Mutating a minibinder against a bifunctional nuclease family protein

The target was a bifunctional nuclease family protein from Bacillota, possibly a single domain of it.

Target sequence: MIPVKVKGVGLDLSRNPLLLLIDQEEKMVLPIGIGLNEAQLISFKLGGYFFPRPLTHDLMAAVCGHLGATINKIVVNNVHDGTYYAQIYLEQAEKEIVVDARPSDGVALALASGTPLYITEEVASHSLPFAEVVKENMEDFLDHHDDTDDDLDEDMDSDDFSGGESGGRTLH

Starting minibinder: RRRRRRGLLVVKEVTVFRDPETGDAFVVVEFEPDDDSDSDIEELMENFEDLMVDAFDKAERFLQ

Co-folded model of the target and the binder:
């Protein structure tokens, strides 16, 4: 099994949401198609945002704990016709329990509970040699938008987008 | 009166990945929390999609 981490969520060229898994050395990239709601939940967990009420996967982890079960690992273990599958490995009363899950739910649970993520060698064989071609810091972009109450409309054609991001990191 | 533009998530970094052999590409967006402590999940959901699309559109010139 190959340990992996969540690089983030993203969009492909058709704007379909993706989950991006990478190995520890960042040499292997595995994009997995997911739903927008799942991408959103994963992004919240990655960003470390604290919610005053438990989200679904926080609740899952709490239920496991109250029943005396430990979440040992989550494994993306299979791919069939472009669909990826995951398994949640639990331990309860010294017995291993394996639960089938969508990769998005497995990853969200792993982030909620601090559980290690893995992929199998077979799943890893479907990873692609994607190369990082651009990295851009968008941090200051929101400061240029601080005068607006309508954040839905200004993201595309707003004045600050055309003004150029002279402080950007365009060079390697 | 104002629960738009809460800044609960901000875009930290946008990365474009490309497979040089196939031309396939995707845009990855990394978020970080804003110091604003409001917890309205509906506002987060509304903001997220717009942030993703905005990041993709800004990166589109590198996708060819």
């Amino acid at each position: 099994m190959i340990p992996v981490k969540v690089k983030g969520v993203g969009l492909d060229l058709s704007r379909n949401p993706l989950l991006l898994l990478i190995d520890q050395e960042e040499k292997m990239v595995l994009p997995i198609g997911i739903g927008l709601n799942e991408a959103q939940l994963i992004s919240f967990k990655l960003g470390g945002y604290f919610f005053p009420r438990p989200l679904t996967h926080d609740l899952m982890a709490a239920v496991c704990g109250h029943l005396g079960a430990t979440i040992n690992k989550i494994v993306v273990n299979n791919v069939h016709d472009g669909t990826y599958y995951a398994q949640i490995y639990l331990e309860q009363a010294e017995k291993e329990i394996v639960v089938d899950a969508r990769p998005s739910d497995g990853v969200a649970l792993a982030l909620a509970s601090g559980t290690p993520l893995y992929i199998t060698e077979e799943v890893a064989s479907h990873s692609l040699p994607f190369a990082e071609v651009v990295k851009e810091n968008m941090e200051d972009f929101l400061d240029h938008h601080d005068d607006t109450d309508d954040d839905l409309d200004e993201d595309m054609d707003s004045d600050d987008f055309s003004g150029g991001e002279s402080g950007g990191r365009t060079l390697h | 009166r104002r629960r738009r533009r809460r800044g609960l998530l901000v875009v930290k970094e946008v990365t474009v990945f490309r497979d040089p052999e196939t031309g396939d590409a995707f845009v990855v967006v990394e978020f970080e929390p804003d110091d604003d402590s409001d917890s309205d999940i509906e506002e987060l959901m509304e903001n997220f999609e717009d942030l993703m699309v905005d990041a993709f559109d800004k990166a589109e010139r590198f996708l060819q």

All structures and binding outcomes described here were predicted by computation, and none was measured.

The first variant, Phe48Met, made the modelled interaction stronger. In the binder's helix, Phe48 had lain against target Val9, Leu36, Ala39, Gln40 and Ser43. Methionine kept Gln40 and Ser43 and reached Phe44, while the binder shifted and brought its Ile41 onto target Leu55. A flexible side chain may have let the helix settle better than a rigid ring did. This variant became the template.

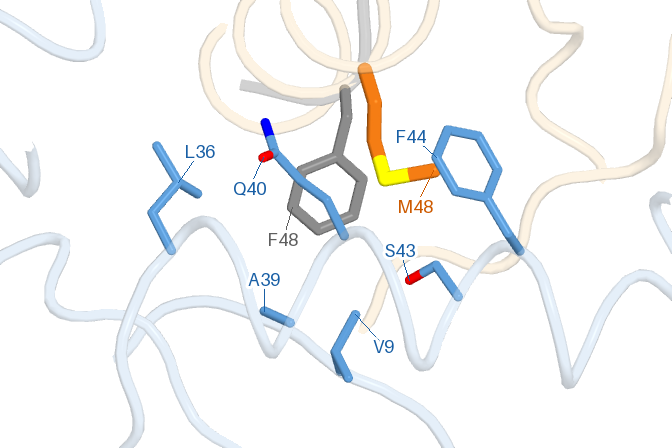
Phe48Met beside target Gln40, Ser43 and Phe44, with the old side chain gray, the new one orange and target residues blue. In every panel, a dashed line is a polar contact in that particular model; a bond that most other predictions lack is treated as absent in the text.

Thr15Arg, in the binder's first strand, was predicted to be deleterious. Threonine had only grazed target Lys135. Arginine formed a salt bridge with target Glu132 but also came near Lys7 and Lys135, and binder Phe17 lost target Leu20. The nearby positive charges and lost packing may have outweighed the bridge.

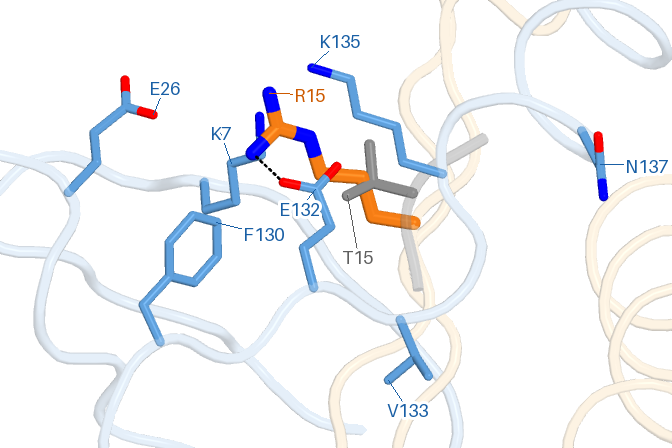
Thr15Arg among target Lys7, Glu132 and Lys135.

With Leu9Glu/Glu46Asp, the modelled interaction became much weaker. Neither the loop position 9 nor the helix position 46 touched the target steadily, before or after, so direct contacts did not explain this. The binder did move, separating its Ile41 from target Leu55 and its Leu44 from target Phe51.

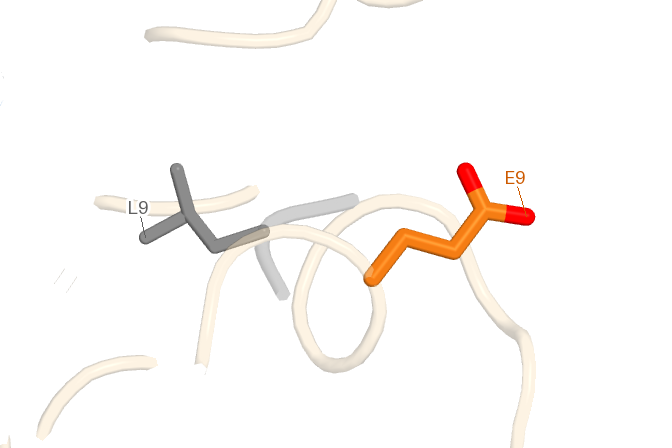
Leu9Glu, with the old binder laid onto the new pose and no target residue close enough to draw.

Arg3Phe was predicted to be neutral. Neither side chain engaged the target from this N-terminal loop, and although binder Lys58 picked up target Leu142, the template stayed as it was.

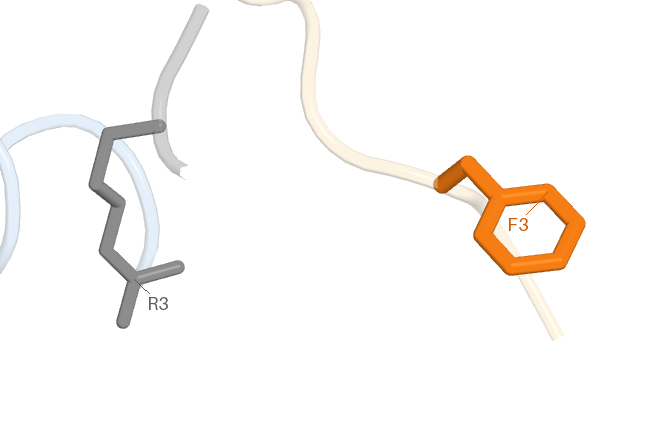
Arg3Phe, with the old binder overlaid on the new pose and no target residue within drawing range.

Glu13Arg/Ile41Ala/Leu44Ala/Asn47Tyr weakened the modelled interaction greatly. Binder Ile41 and Leu44 had together covered a hydrophobic patch of target Phe44, Tyr49, Phe51 and Leu55. The alanines still reached the aromatics but left Leu55 and offered less surface to bury. Arg13 also brought positive charge near target Lys7, while Tyr47 made no lasting contact. Thinner packing was a plausible cause, though no mutation was tested alone.

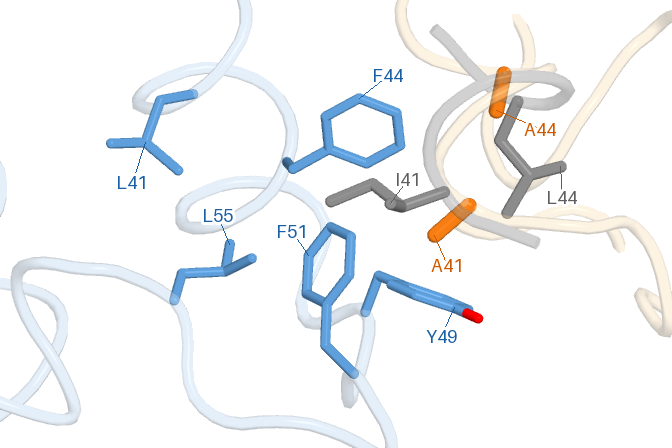
Ile41Ala and Leu44Ala facing target Phe44, Tyr49, Phe51 and Leu55.

Asp50Trp left the modelled interaction essentially unchanged and was not kept. Like the aspartate, the tryptophan found no steady partner from this helix position, so its large ring apparently had nothing to bury itself against.

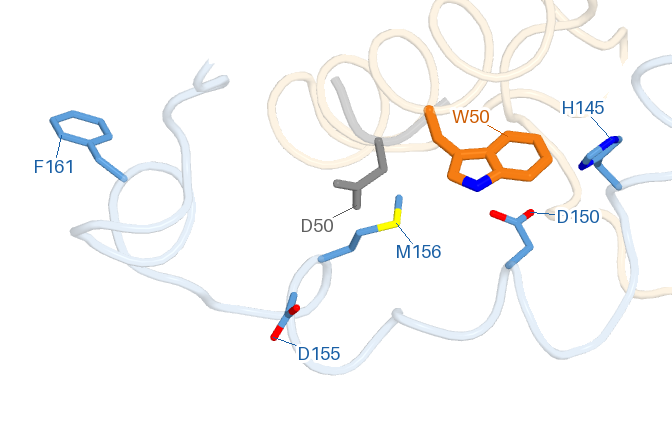
Asp50Trp with target His145, Asp150, Asp155, Met156 and Phe161.

Val28Trp was predicted to be severely deleterious. Valine, in the binder's second strand, had rested on target Gly8 and Leu20, between binder residues whose backbones paired with the target's strand. With tryptophan, no reliable complex could be modelled. The indole was probably too bulky to let the strands meet.

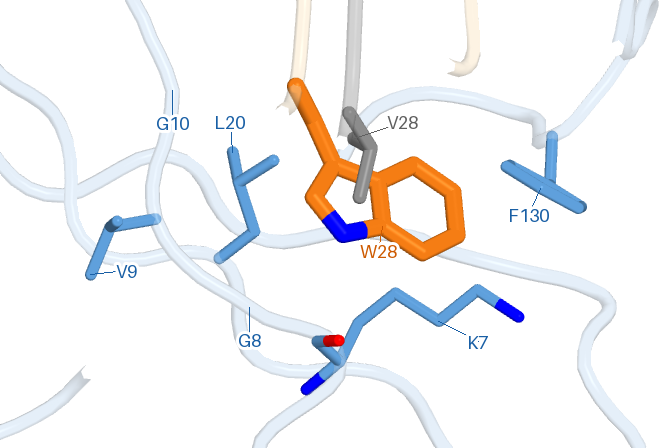
Val28Trp near target Gly8, Leu20 and Phe130.

The modelled interaction was also far weaker with Lys12Ala, which left the binder's placement uncertain. In the template, this first-strand lysine had no persistent target contact, so the contacts offered no explanation.

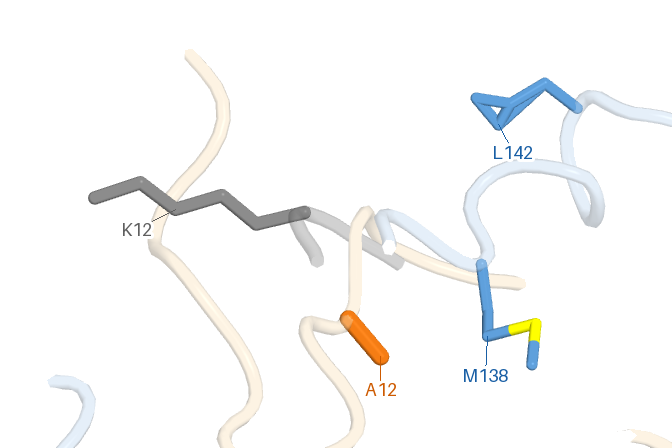
Lys12Ala near target Met138 and Leu142.

Arg1Leu/Met45Gln came out neutral in the prediction. Position 1 stayed clear of the target. In the helix, glutamine lost methionine's contact with target Asn37 but preserved the packing on Gln40 and Phe44 and the backbone hydrogen bond to Gln40. A long polar side chain thus seemed adequate here, but the template was unchanged.

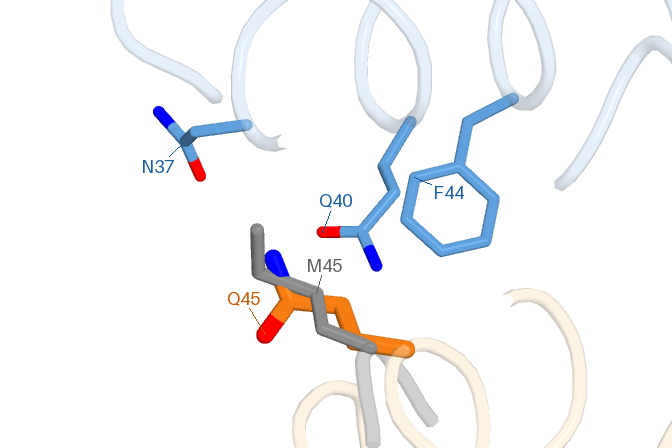
Met45Gln beside target Asn37, Gln40 and Phe44.

Arg1Ile/Leu44His gave a weaker modelled interaction. Position 1 again touched nothing. Histidine retained leucine's partners, target Phe44, Tyr49 and Phe51, and even hydrogen-bonded to Tyr49, but binder Ile41 and Met48 both came off target Phe44. The new bond probably did not repay placing a polar ring in a hydrophobic cluster.

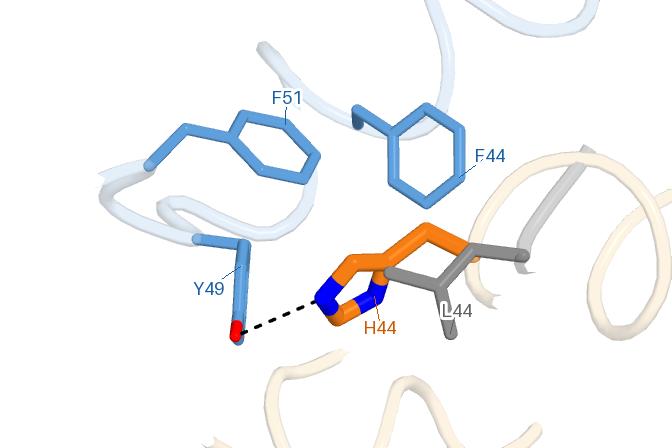
Leu44His against target Phe44, Tyr49 and Phe51.

Leu44Phe was likewise predicted to be deleterious. The ring traded target Phe51 for Ser43, and binder Met45 and Met48 lost their hold on target Phe44. Since a nonpolar ring also disturbed its neighbours, leucine's shape seemed to matter as well as its hydrophobicity.

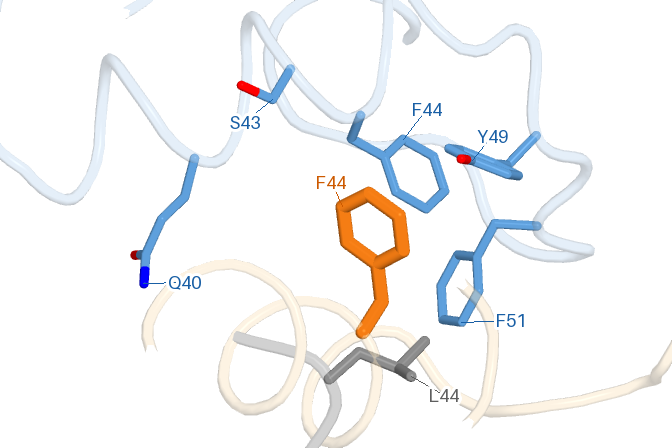
Leu44Phe among target Ser43, Phe44, Tyr49 and Phe51.

Arg3Phe/Val10Ile/Asp19Tyr/Met45Lys strengthened the modelled interaction. Asp19, in the binder's first strand, had merely brushed target Leu128. Tyrosine lay against Leu128, Pro129 and Val133 and hydrogen-bonded to the Pro129 backbone, using both ring and hydroxyl on this largely nonpolar loop. Lys45 kept methionine's contacts with target Gln40 and Phe44, while positions 3 and 10 made none. Tyr19 was the likeliest contributor, although it was never isolated. All four mutations entered the template.

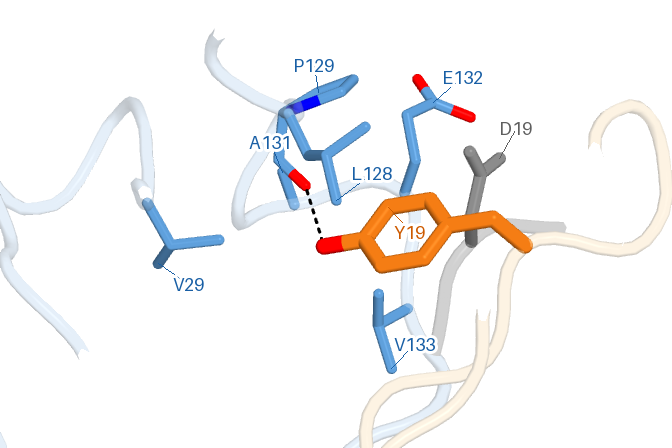
Asp19Tyr beside target Leu128, Pro129 and Val133.

For Glu13Ala/Val27Pro/Glu43Asp/Ala59Gly, the prediction was strongly deleterious, and the binder adopted a different pose. Val27 had made a backbone hydrogen bond with target Leu11. Proline, which lacks an amide hydrogen, lost it and touched Leu13 instead. Ala13 gave up a salt bridge to target Lys135, Gly59 lost a glancing contact with target Met138, and position 43 remained uninvolved. Broken strand pairing was a likely cause, though the other mutations may have contributed.

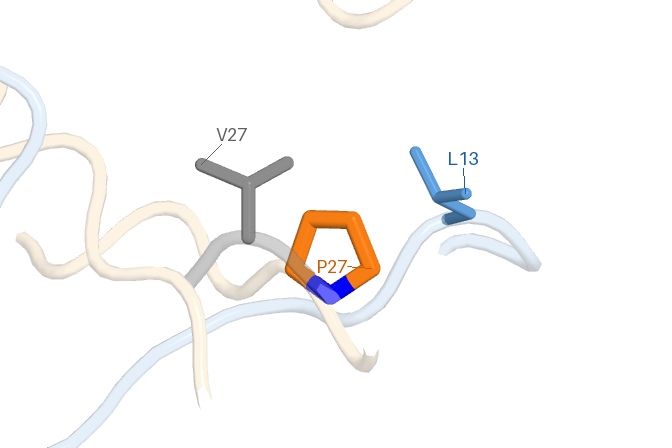
Val27Pro near target Leu13, with the old binder laid onto the new pose.

Val27Glu alone made the modelled interaction much weaker, with no dependable placement of the binder. Unlike proline, glutamate could in principle keep the backbone bond to target Leu11. The result therefore suggested that the side chain mattered too, valine being nonpolar and well suited to a strand.

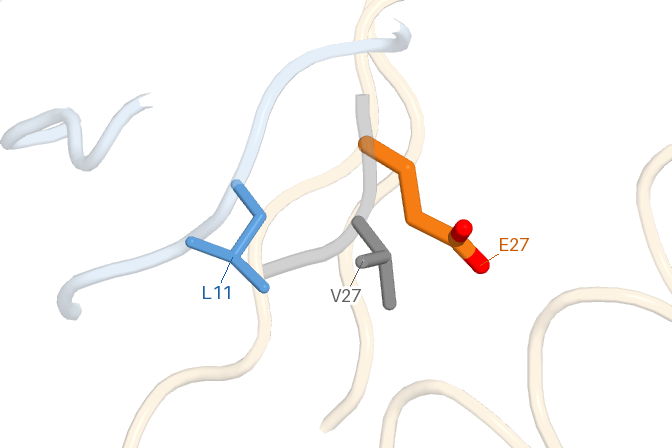
Val27Glu near target Leu11, with the variant laid onto the earlier design's pose.

Thr15Arg/Val28Leu was predicted to be beneficial. Leucine kept valine's contacts with target Gly8 and Leu20 and extended to Lys7 and Phe130, apparently filling a space that tryptophan had overfilled. Arg15 again bridged to target Glu132 near Lys7, this time without approaching Lys135, and binder Val16 gained a backbone hydrogen bond with target Val133. Arginine's earlier result pointed toward leucine as the source of the gain, but the template had since changed and leucine was not tried alone. Both mutations were carried forward.

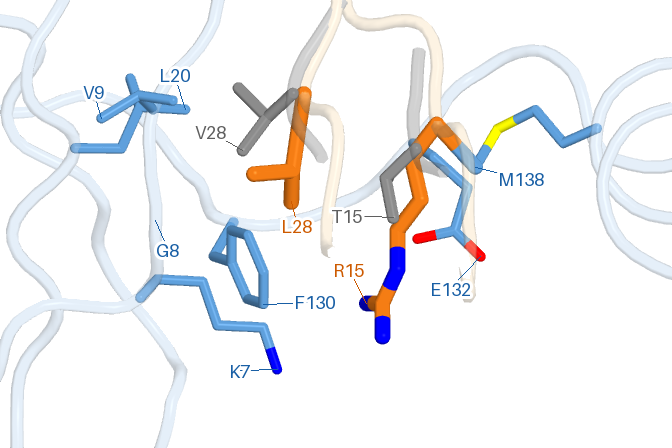
Val28Leu and Thr15Arg with target Lys7, Gly8, Leu20, Phe130 and Glu132.

Phe56Tyr weakened the modelled interaction. From the binder's helix, phenylalanine had packed against target Leu11, Leu13 and Arg15. Tyrosine hydrogen-bonded to the Leu13 backbone but no longer packed on that residue, and the binder shifted. Accommodating a hydroxyl in this mostly nonpolar site may have cost more than the bond returned.

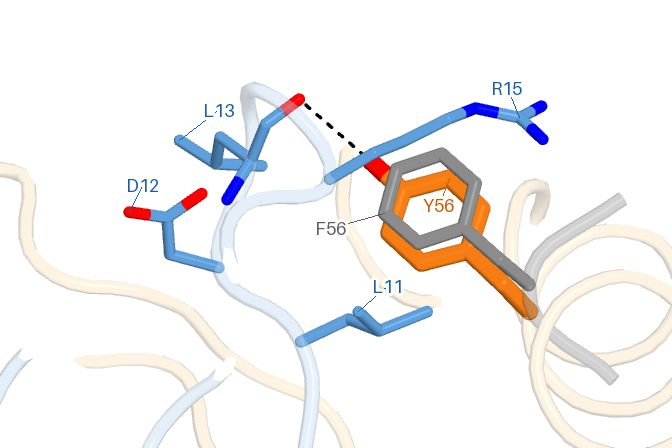
Phe56Tyr beside target Leu11, Leu13 and Arg15.

Glu13Arg/Arg18Asn/Phe56Tyr/Phe62Ala lowered the predicted binding sharply. Tyr56 made the same hydrogen bond, now with the Leu13 packing intact. Ala62 gave up phenylalanine's contact with target Val134, which binder Val16 also lost. Arg13 reached target Glu136, and position 18 remained marginal. The drop exceeded that for Phe56Tyr alone, perhaps because Val134 was uncovered, but the added mutations could not be separated.

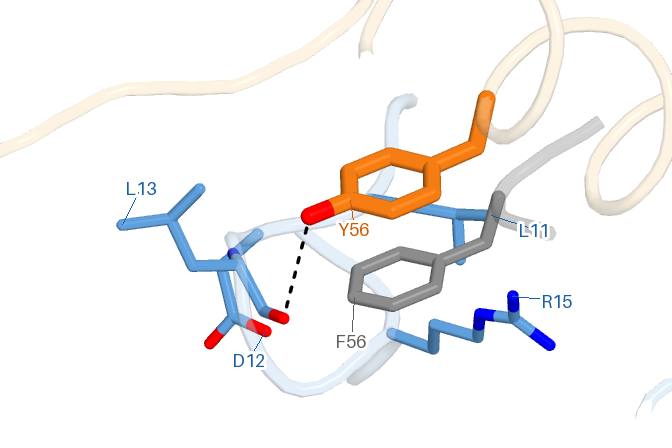
Phe56Tyr with target Leu11, Asp12, Leu13 and Arg15.

Phe26Tyr/Lys45Ser was predicted to be highly deleterious. Phe26, in the binder's second strand, had sat among target Leu18, Leu20, Val29 and Pro31. Tyrosine exchanged Leu20 and Val29 for Asp12 and Leu128, as though its hydroxyl disfavored the hydrophobic pocket. Serine hardly reached target Gln40 and Phe44, and lost lysine's hydrogen bonds to Asn37 and Gln40. Either mutation could have been responsible.

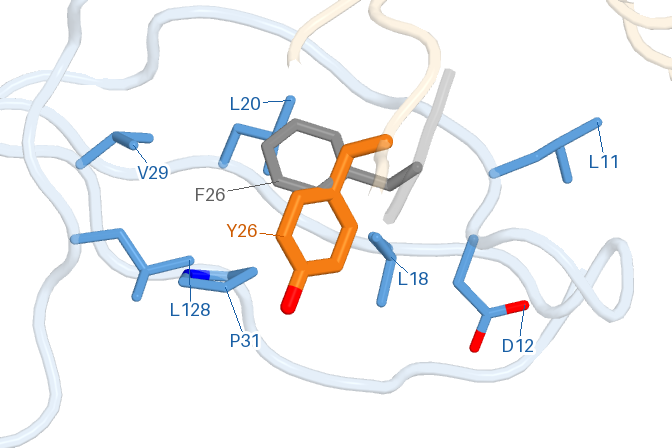
Phe26Tyr among target Asp12, Leu18, Leu20, Val29, Pro31 and Leu128.

The best design overall was the template carrying Arg3Phe/Val10Ile/Thr15Arg/Asp19Tyr/Val28Leu/Met45Lys/Phe48Met. Its modelled interaction was far stronger than that of the starting binder, and its interface was predicted with confidence.

Final sequence: RRFRRRGLLIVKEVRVFRYPETGDAFVLVEFEPDDDSDSDIEELKENMEDLMVDAFDKAERFLQ

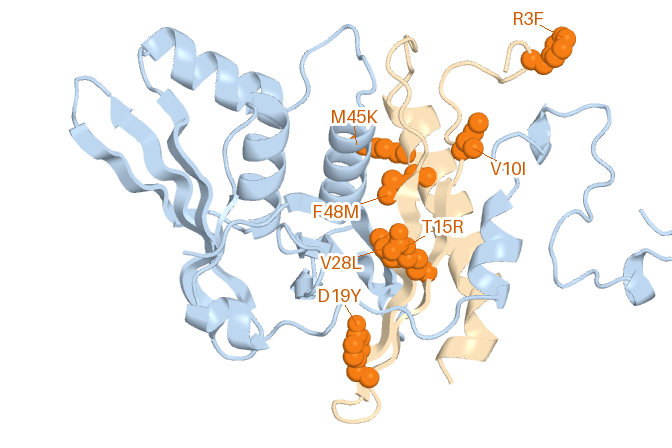
The final complex, with the target pale blue, the binder pale orange and side chains that differ from the start as orange spheres.

The predictions favored a binder that paired a strand with the target's own, through backbone hydrogen bonds from binder Val27 and Val29 to target Leu11 and Val9. Nonpolar side chains of the right size flanked that pairing: Phe26 in the pocket around target Leu18 and Val29, and Leu28 over target Gly8, Leu20 and Phe130. Along the target loop from Leu128 to Val134, the favored design placed Val16, Phe17 and Phe62, with Tyr19 supplying both a ring and a hydrogen bond.

On the binder's helix, the predictions favored aliphatic Ile41 and Leu44 against the target's aromatic patch, flexible Met48 by target Gln40 and Ser43, and Phe56 against target Leu11 and Leu13. Position 45 accepted long side chains, polar or not. Salt bridges joined binder Arg15, Glu30 and Asp57 to target Glu132, Lys7 and Arg15, respectively, though the first was not enough by itself.

The predictions disfavored proline or charge at binder position 27, tryptophan at 28, rings at 44, added hydroxyls on the packed phenylalanines and shortened hydrophobic anchors, with some of that evidence coming only from combined mutations. An extra hydrogen bond or salt bridge tended not to help when packing suffered. Positions without steady contacts, such as 3 and 50, offered no predicted gain, yet Lys12Ala showed that such positions were not always safe to mutate.